# Mutating a nanobody against a putative pterin-4-alpha-carbinolamine dehydratase

Target, putative pterin-4-alpha-carbinolamine dehydratase: MAIPSPLTDAERARLPEVLPDWSVVEGRDAIQRTYRFADFSTAWAFMSRGALSAEQLGHHPEWFNVYNRVEVVLTTHDCGGLSELDVALARALDTFARPLVEPAD

Starting nanobody, numbered sequentially: QVKLEESGGGLVQAGGSLRLSCAASGRTSSILIMGWFRQTPGKERELVAAIGWSSSSTHYADSVKGRFTISRDNAKSTVYLQMNSLKPEDTAVYYCAALPTNSLRYYWGPGTQVTVSS

Folding the sequences together gives this model.
């Protein structure tokens, strides 16, 4: 797979719409989000889906888990900052989290 | 902190033209992108046009391509939206917006009303 390109200005202009729950890491061209789930089992289900998606994409997060909390940081070292791979993985993680954060019981 | 002030809104007949201005002040050196959004009551704000602060690259919503032009005056830290061939559907509050290099959150101006009569 080719080295990913940095996000263009047009792509960055749309990030607040695409990733409304994410924020920038201070001092880095990187984005972050903290997810909270009902318990560890649910957090692990989220991380398990996330890990498989990351492996398929060939792009992996910096992340940390304690019990029901998962802290995720995304950036692309090969291009020195944010790329479309970061956005793709962030969107996948948001999709996986949505039914787990607000279950439809 | 970036402060934005819009001007140039108003009432215009369909087919007419209007030019919006947005002056940026404060920490303008940290701005990555300037843009214009619009909002009709009961709907979400939508991106109309964006311009890179340094690159001058531009982006337009499909609904305004060929009719609207975004531009920037480096000396005045001002962004313009030239709106031609206006349609009643363009009626909205138009907001100037600035996206800093270190944020996923736009700074917003107070907005200016544009009303296009048929």
């Amino acid at each position: 797979m080719a080295i990913p390109s940095p996000l263009t200005d047009a792509e960055r202009a749309r990030l607040p719409e695409v990733l409304p729950d994410w924020s920038v890491v201070e001092g880095r061209d990187a984005i972050q989000r903290t997810y909270r789930f009902a318990d560890f089992s649910t957090a692990w289900a989220f991380m398990s889906r996330g890990a498989l998606s990351a492996e398929q994409l060939g792009h992996h997060p910096e992340w940390f888990n304690v019990y029901n909390r998962v802290e995720v940081v995304l950036t692309t070292h090969d291009c020195g900052g944010l790329s479309e791979l970061d956005v793709a993985l962030a969107r996948a993680l948001d999709t996986f989290a949505r039914p787990l954060v607000e279950p439809a019981d | 902190q970036v402060k934005l002030e819009e001007s140039g809104g108003g009432l215009v007949q369909a087919g007419g033209s209007l030019r919006l201005s947005c002056a940026a002040s404060g920490r303008t050196s940290s701005i990555l992108i300037m843009g214009w959004f619009r909002q009709t009551p009961g709907k979400e704000r939508e991106l109309v046009a964006a311009i890179g602060w340094s690159s001058s690259s531009t982006h337009y919503a499909d609904s305004v391509k060929g009719r609207f032009t975004i531009s920037r005056d480096n000396a005045k830290s001002t962004v313009y939206l030239q709106m031609n061939s206006l349609k009643p559907e363009d009626t909205a509050v138009y907001y100037c917006a600035a996206l800093p290099t270190n944020s996923l959150r736009y700074y917003w101006g107070p907005g200016t009303q544009v009303t296009v009569s048929s």

Every structure and effect reported here comes from a computed prediction of the interface, not a measurement.

## 1. H59R/L104I/R105K

The binder's His59 (CDR2) rests on target Ala10. In CDR3, Leu104 nestles among target Leu15, Trp22, Ser23, Val24 and Ile31, while Arg105 hydrogen-bonds to the target's Pro20 backbone. Relative to the start, the mutant lowers predicted affinity. It has no reliably modelled position, so the responsible mutation is unclear.

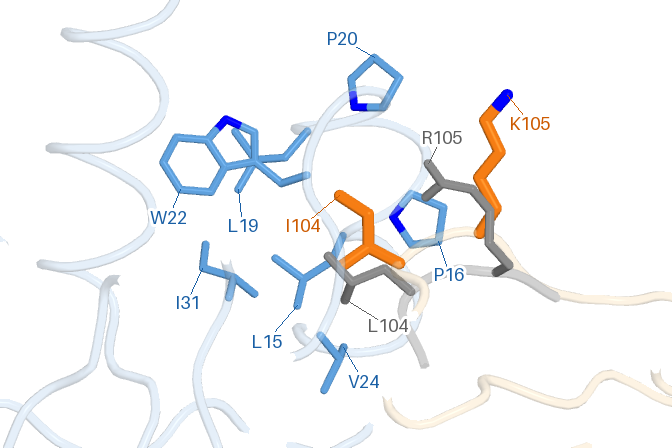
L104I/R105K near target Leu15, Pro20, Trp22 and Val24, with old side chains gray, new ones orange and target residues blue. The close-ups each come from a single predicted structure, whose polar contacts are dashed; only those that persist from model to model count as bonds in the text.

## 2. I33A

Ile33, in CDR1, touches Asp9, Arg12 and Ala13 on a target helix. Were the binder to take on I33A, a large improvement in binding would be expected, and this becomes the working design. Ala33 touches only Asp9, but binder Leu32, Ala50 and Ser57 gain contacts with target Asp9, Ala10 and Thr8, respectively. Removing bulk probably lets the neighbouring loops settle closer.

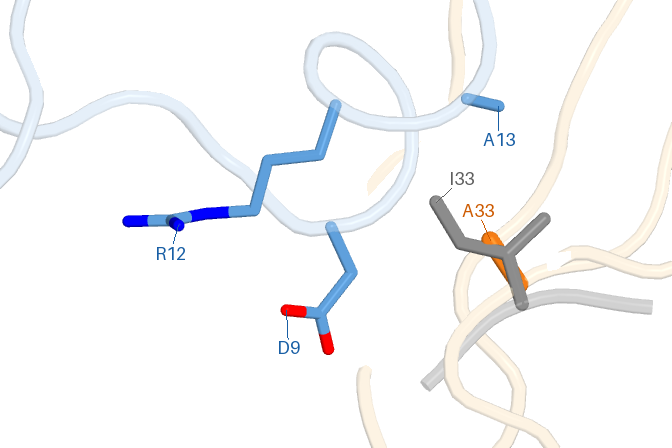
I33A beside target Asp9, Arg12 and Ala13.

## 3. T101Y

Thr101, in CDR3, makes no lasting contact with the target. T101Y weakens predicted affinity. The tyrosine finds no steady partner either, and binder Leu104 loses contact with target Pro16, suggesting that in this background the ring disturbs the loop without compensation.

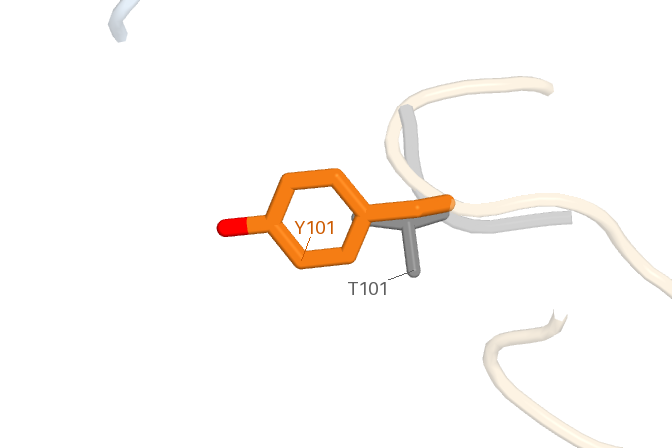
T101Y, with no target residue near enough to draw.

## 4. S57D/N102R/S103A

Ser57 (CDR2) touches target Thr8 and hydrogen-bonds to the Ala10 backbone, while Asn102 and Ser103 (CDR3) graze target Val24. This mutant is predicted to be affinity-lowering. Asp57 adds hydrogen bonds to target Thr8 and the Asp9 backbone, but brings its negative charge near that of Asp9. Repulsion may outweigh the new bonds, although the CDR3 mutations could also contribute: binder Leu104 again loses target Pro16.

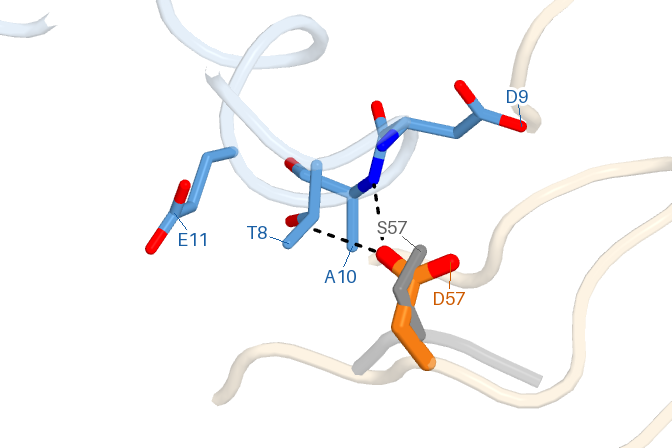
S57D beside target Thr8, Asp9, Ala10 and Glu11.

## 5. Y106F

Tyr106 (CDR3) lies against target Ala13 and Pro16 and hydrogen-bonds to the Ala13 backbone. Against the working design, Y106F is predicted to lose heavily on binding. The mutant cannot be placed with confidence. Phenylalanine lacks only the hydroxyl, so that hydrogen bond is probably an important anchor.

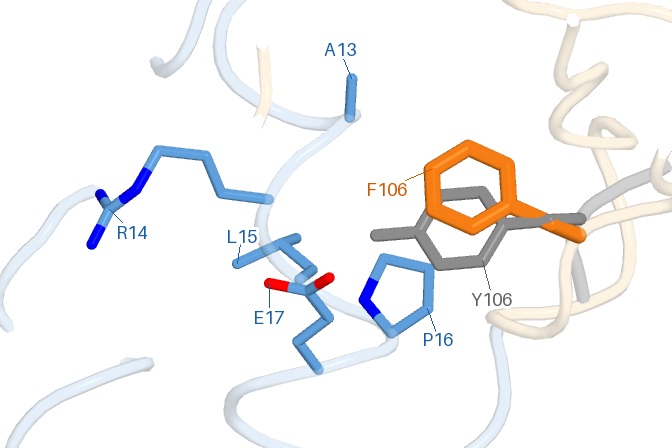
Y106F near target Ala13, Arg14 and Pro16.

## 6. A50V/T101Y/N102T

Ala50 (CDR2) touches target Ala10; binder Thr101 has no steady partner, and Asn102 brushes target Val24. With the working design as baseline, these mutations sharply lower predicted affinity. Val50 additionally reaches target Ala13, and Tyr101 and Thr102 graze Val24. Binder His59 shifts from target Ala10 to Arg14, and binder Leu99 from target Arg12 to Ala13. The combination may seat the nanobody less favorably along the helix.

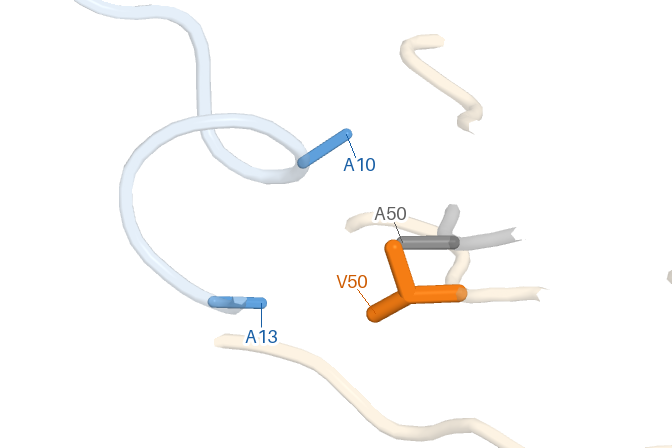
A50V beside target Ala10 and Ala13.

## 7. L32A

Leu32 (CDR1) leans on target Asp9 and Arg12. Adopting L32A would bring a large predicted loss of binding. No dependable binding arrangement emerges. With only alanine at neighbouring position 33, shortening Leu32 may leave CDR1 too little surface against the helix.

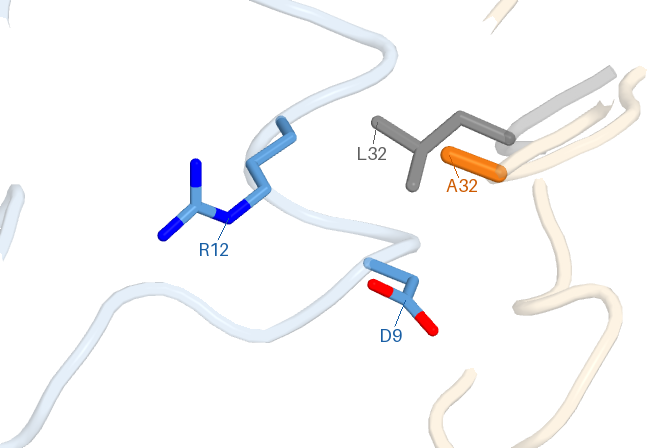
L32A beside target Asp9 and Arg12.

## 8. I51V/L104S/Y106F

Ile51 (CDR2) grazes target Ala10, binder Leu104 covers the target patch around Leu15 and Trp22, and binder Tyr106 bonds to target Ala13. The mutant greatly weakens predicted affinity, and its placement is uncertain. Y106F was damaging alone, and a small polar serine probably suits the hydrophobic patch poorly.

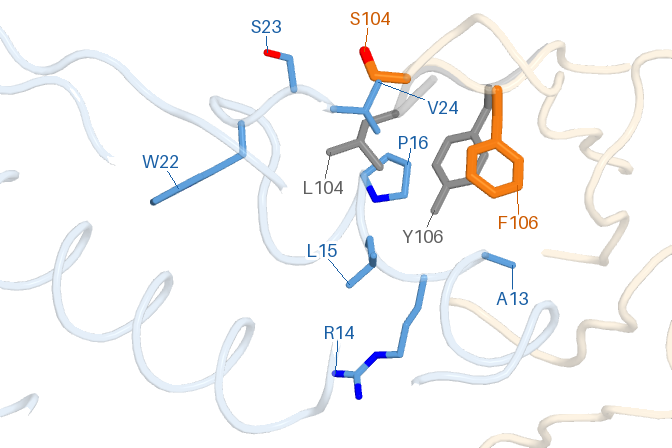
L104S/Y106F laid onto the earlier design's pose, near target Ala13, Leu15, Pro16 and Trp22.

## 9. I51D/S57Y/L104F

Binder Ile51 skims target Ala10, Ser57 meets target Thr8 and Ala10, and Leu104 occupies the hydrophobic patch. The prediction marks this mutant as strongly affinity-lowering. Its contacts cannot be assigned. Position 51 usually faces a nanobody's core, where charge is costly, and either new ring could crowd the interface.

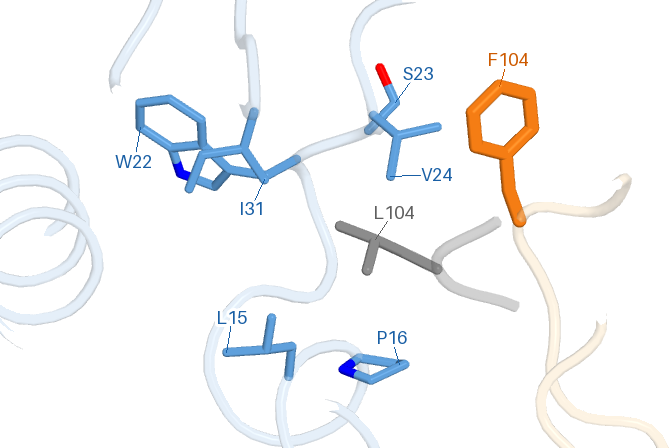
L104F laid onto the earlier design's pose, near target Leu15, Trp22, Val24 and Ile31.

## 10. L99P/N102Y/S103K

In CDR3, Leu99 contacts target Arg12 and Pro16, while Asn102 and Ser103 brush target Val24. The mutant is expected to lose to the working design by a wide margin. The complex is too uncertain to interpret, though proline's restricted backbone might distort the loop.

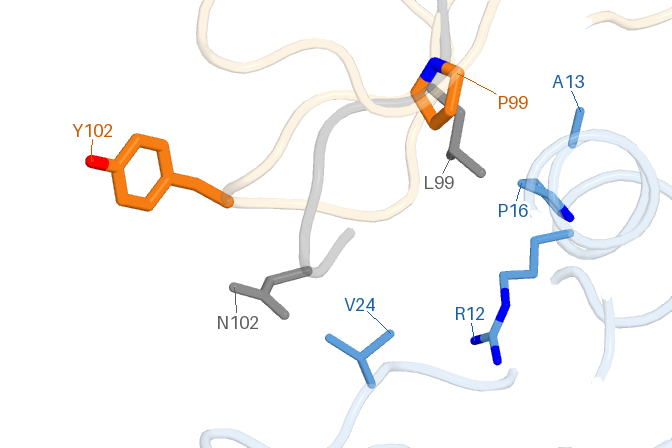
L99P/N102Y laid onto the earlier design's pose, near target Arg12, Pro16 and Val24.

## 11. L104Y

Binder Leu104 contacts target Leu15, Pro16, Trp22, Ser23 and Val24. Compared with the working design, L104Y lowers modelled affinity. Tyrosine reaches the same residues, but binder Leu99 loses target Arg12. The patch seems to accommodate the larger, more polar ring at some cost to the loop's fit.

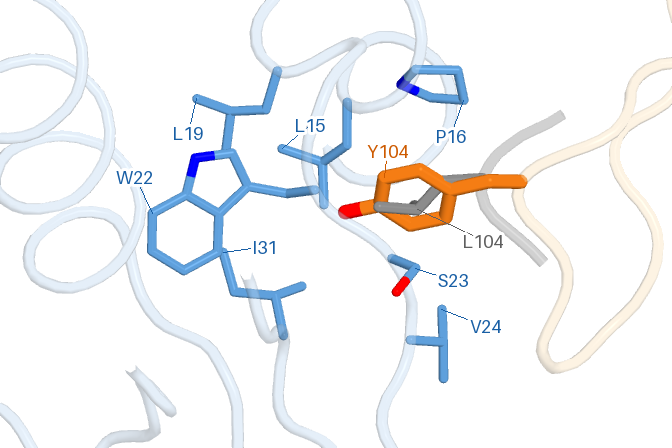
L104Y among target Leu15, Pro16, Trp22, Ser23 and Val24.

## 12. S57P/L104Q/Y106L

Binder Ser57 and Tyr106 hydrogen-bond to the target backbone at Ala10 and Ala13, respectively, and Leu104 sits in the hydrophobic patch. Taking on these mutations would mean a steep loss of computed binding. No clear arrangement is found, plausibly because both hydroxyls disappear while a polar amide replaces the leucine.

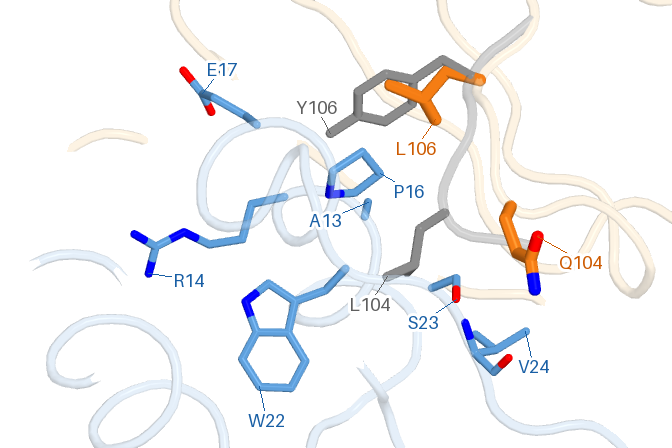
L104Q/Y106L laid onto the earlier design's pose, near target Ala13, Pro16, Trp22 and Val24.

## 13. N102L/R105K/Y106K

Binder Asn102 and Arg105 lightly touch target Val24 and Pro16, respectively, while Tyr106 holds target Ala13 and Pro16. The mutant severely weakens predicted affinity and cannot be positioned reliably. Losing the tyrosine is the likeliest cause, given Y106F, but is not isolated here.

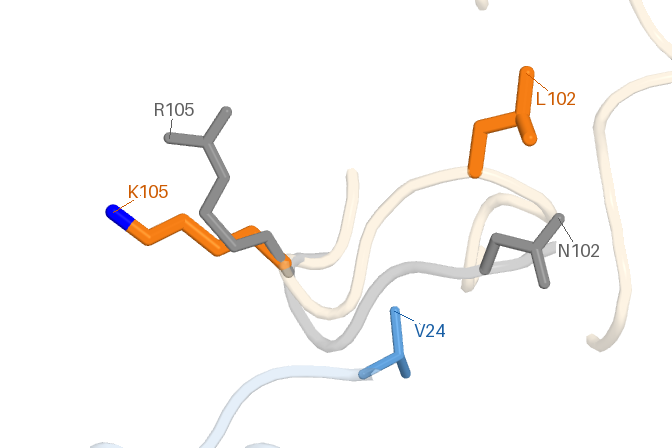
N102L/R105K laid onto the earlier design's pose, with target Val24.

## 14. A33V/A50V/N102T

Binder Ala33 touches target Asp9, Ala50 touches target Ala10, and Asn102 grazes target Val24. This mutant is predicted to be affinity-enhancing and becomes the working design.

Both valines reach target Ala13, Val33 keeps Asp9, and Thr102 still grazes Val24. Binder His59 gains a hydrogen bond to target Arg14, while Leu32 releases target Asp9 and Ser57 releases target Thr8 and Ala10. Modest hydrophobic bulk around Ala13 may explain the gain. A50V/N102T fared badly alongside T101Y in mutant 6, so the combination appears to matter.

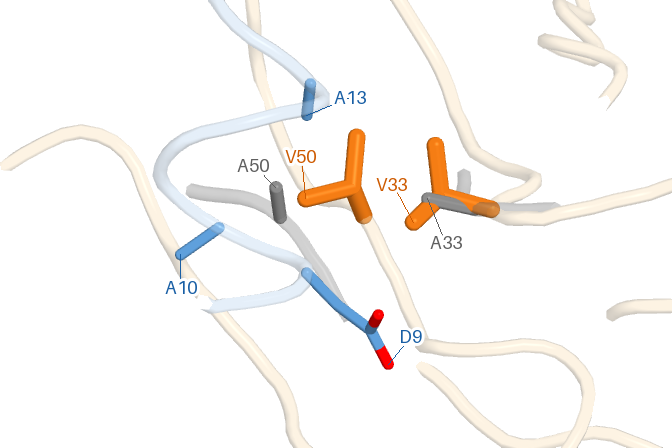
A33V/A50V beside target Asp9, Ala10 and Ala13.

## 15. L32A

Binder Leu32 now rests only on target Arg12. Against the new working design, L32A roughly ties on predicted binding and is not kept. Ala32 just brushes target Asp9, and binder His59 loses its bond to target Arg14. The same mutation was very costly in mutant 7; the valines may now supply the support that Leu32 once gave.

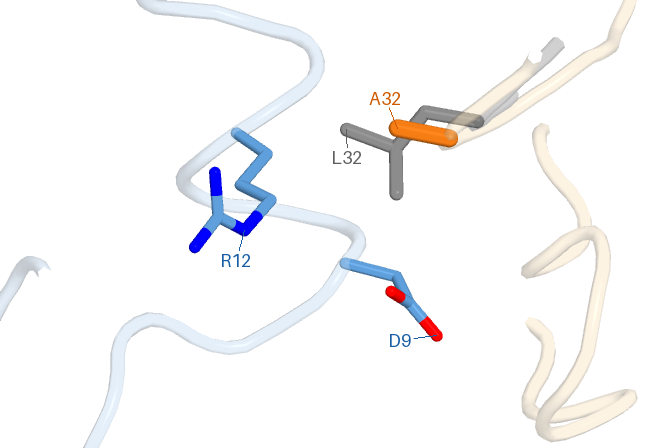
L32A near target Asp9 and Arg12.

## 16. L32A/M34V/T101Y

Binder Leu32 contacts target Arg12, Met34 (CDR1) has no steady target partner, and Thr101 skims target Val24. Together the mutations raise predicted affinity, and all three enter the working design.

Tyr101 and Leu99 of the binder now press against target Arg12, which Ala32 only grazes, and Val34 makes no steady contact. Shortening residue 32 may free room for the ring to lie along the arginine, which would explain why T101Y fared poorly while Leu32 was present. An indirect contribution from M34V remains possible.

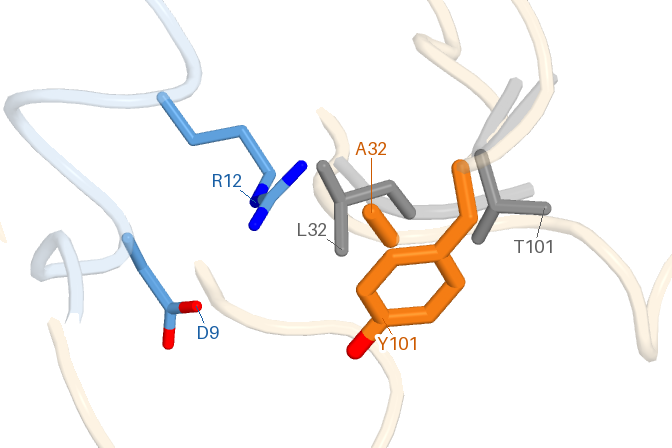
L32A/T101Y beside target Asp9 and Arg12.

## 17. S57N/H59M/L104I

Binder Ser57 brushes target Asp9, His59 rests on target Ala10, and Leu104 contacts target Leu15, Trp22, Ser23, Val24 and Ile31. With these mutations, a large loss of binding would be expected. Asn57 gains a hydrogen bond to Asp9 and Met59 keeps Ala10, but Ile104 misses Val24 and Ile31. Isoleucine branches nearer the backbone than leucine and probably fills the patch less well, though the other mutations may share the cost.

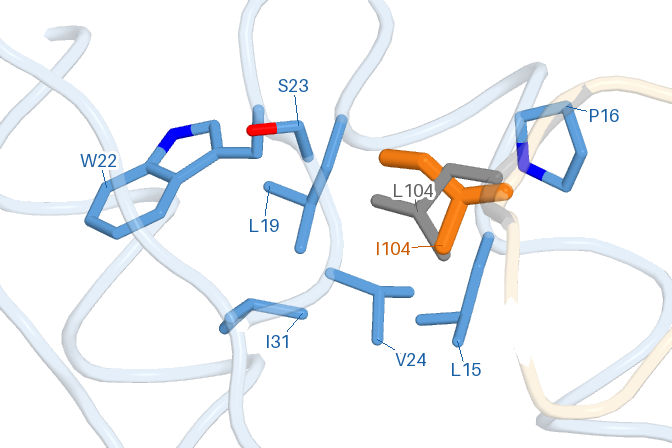
L104I among target Leu15, Trp22, Ser23, Val24 and Ile31.

## 18. S55N/L99E/L104F

Ser55 (CDR2) hydrogen-bonds to target Asp9, binder Leu99 lies against target Arg12 and Pro16, and Leu104 fills the patch. The mutant greatly weakens predicted affinity and yields no trustworthy placement. Glutamate could in principle pair with Arg12, but sacrifices nonpolar surface, and phenylalanine may fit awkwardly at 104, as tyrosine seemed to.

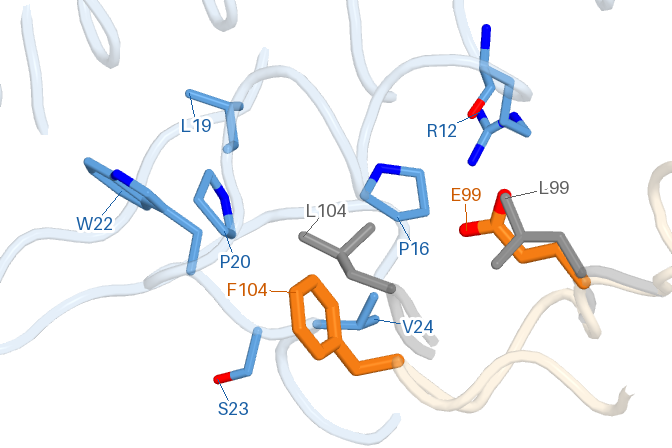
L99E/L104F laid onto the earlier design's pose, near target Arg12, Pro16, Trp22 and Val24.

## What this target wants from a binder

The best design is mutant 16, which carries L32A/I33V/M34V/A50V/T101Y/N102T relative to the start. It is predicted to bind far better than the starting nanobody, with a confidently modelled interface.

Final sequence: QVKLEESGGGLVQAGGSLRLSCAASGRTSSIAVVGWFRQTPGKERELVAVIGWSSSSTHYADSVKGRFTISRDNAKSTVYLQMNSLKPEDTAVYYCAALPYTSLRYYWGPGTQVTVSS

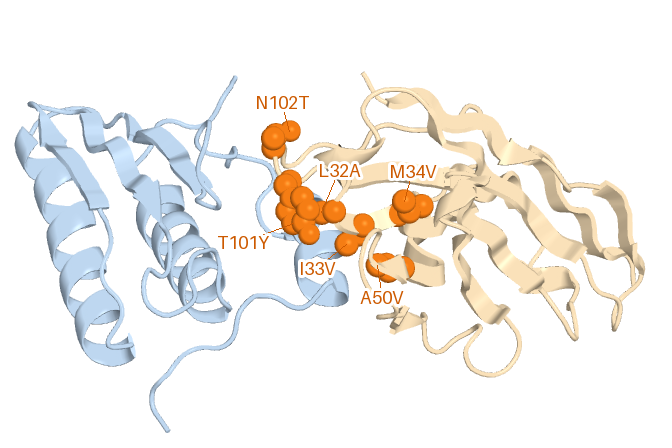
The final complex, with the target pale blue, the binder pale orange and side chains that differ from the start as orange spheres.

The predictions favor two CDR3 anchors: leucine at 104 for the target patch of Leu15, Trp22, Ser23, Val24 and Ile31, and tyrosine at 106, whose hydroxyl appears to hold the target's Ala13 backbone. Every mutant altering either fares worse.

Along the target helix, they favor compact hydrophobic side chains at binder positions 33 and 50, around target Ala13. Binder Leu99 and Tyr101 cover target Arg12, with the tyrosine favored only alongside Ala32 and Val34. Binder Ser55 supplies a hydrogen bond to target Asp9, and His59 rests on target Ala10.

The predictions argue against rings, polar groups or altered branching at 104, loss of the hydroxyl at 106, alanine at both 32 and 33, and, more tentatively, negative charge near target Asp9. Binder positions 32, 33, 50 and 101 are best varied together, since what suits one appears to depend on the others.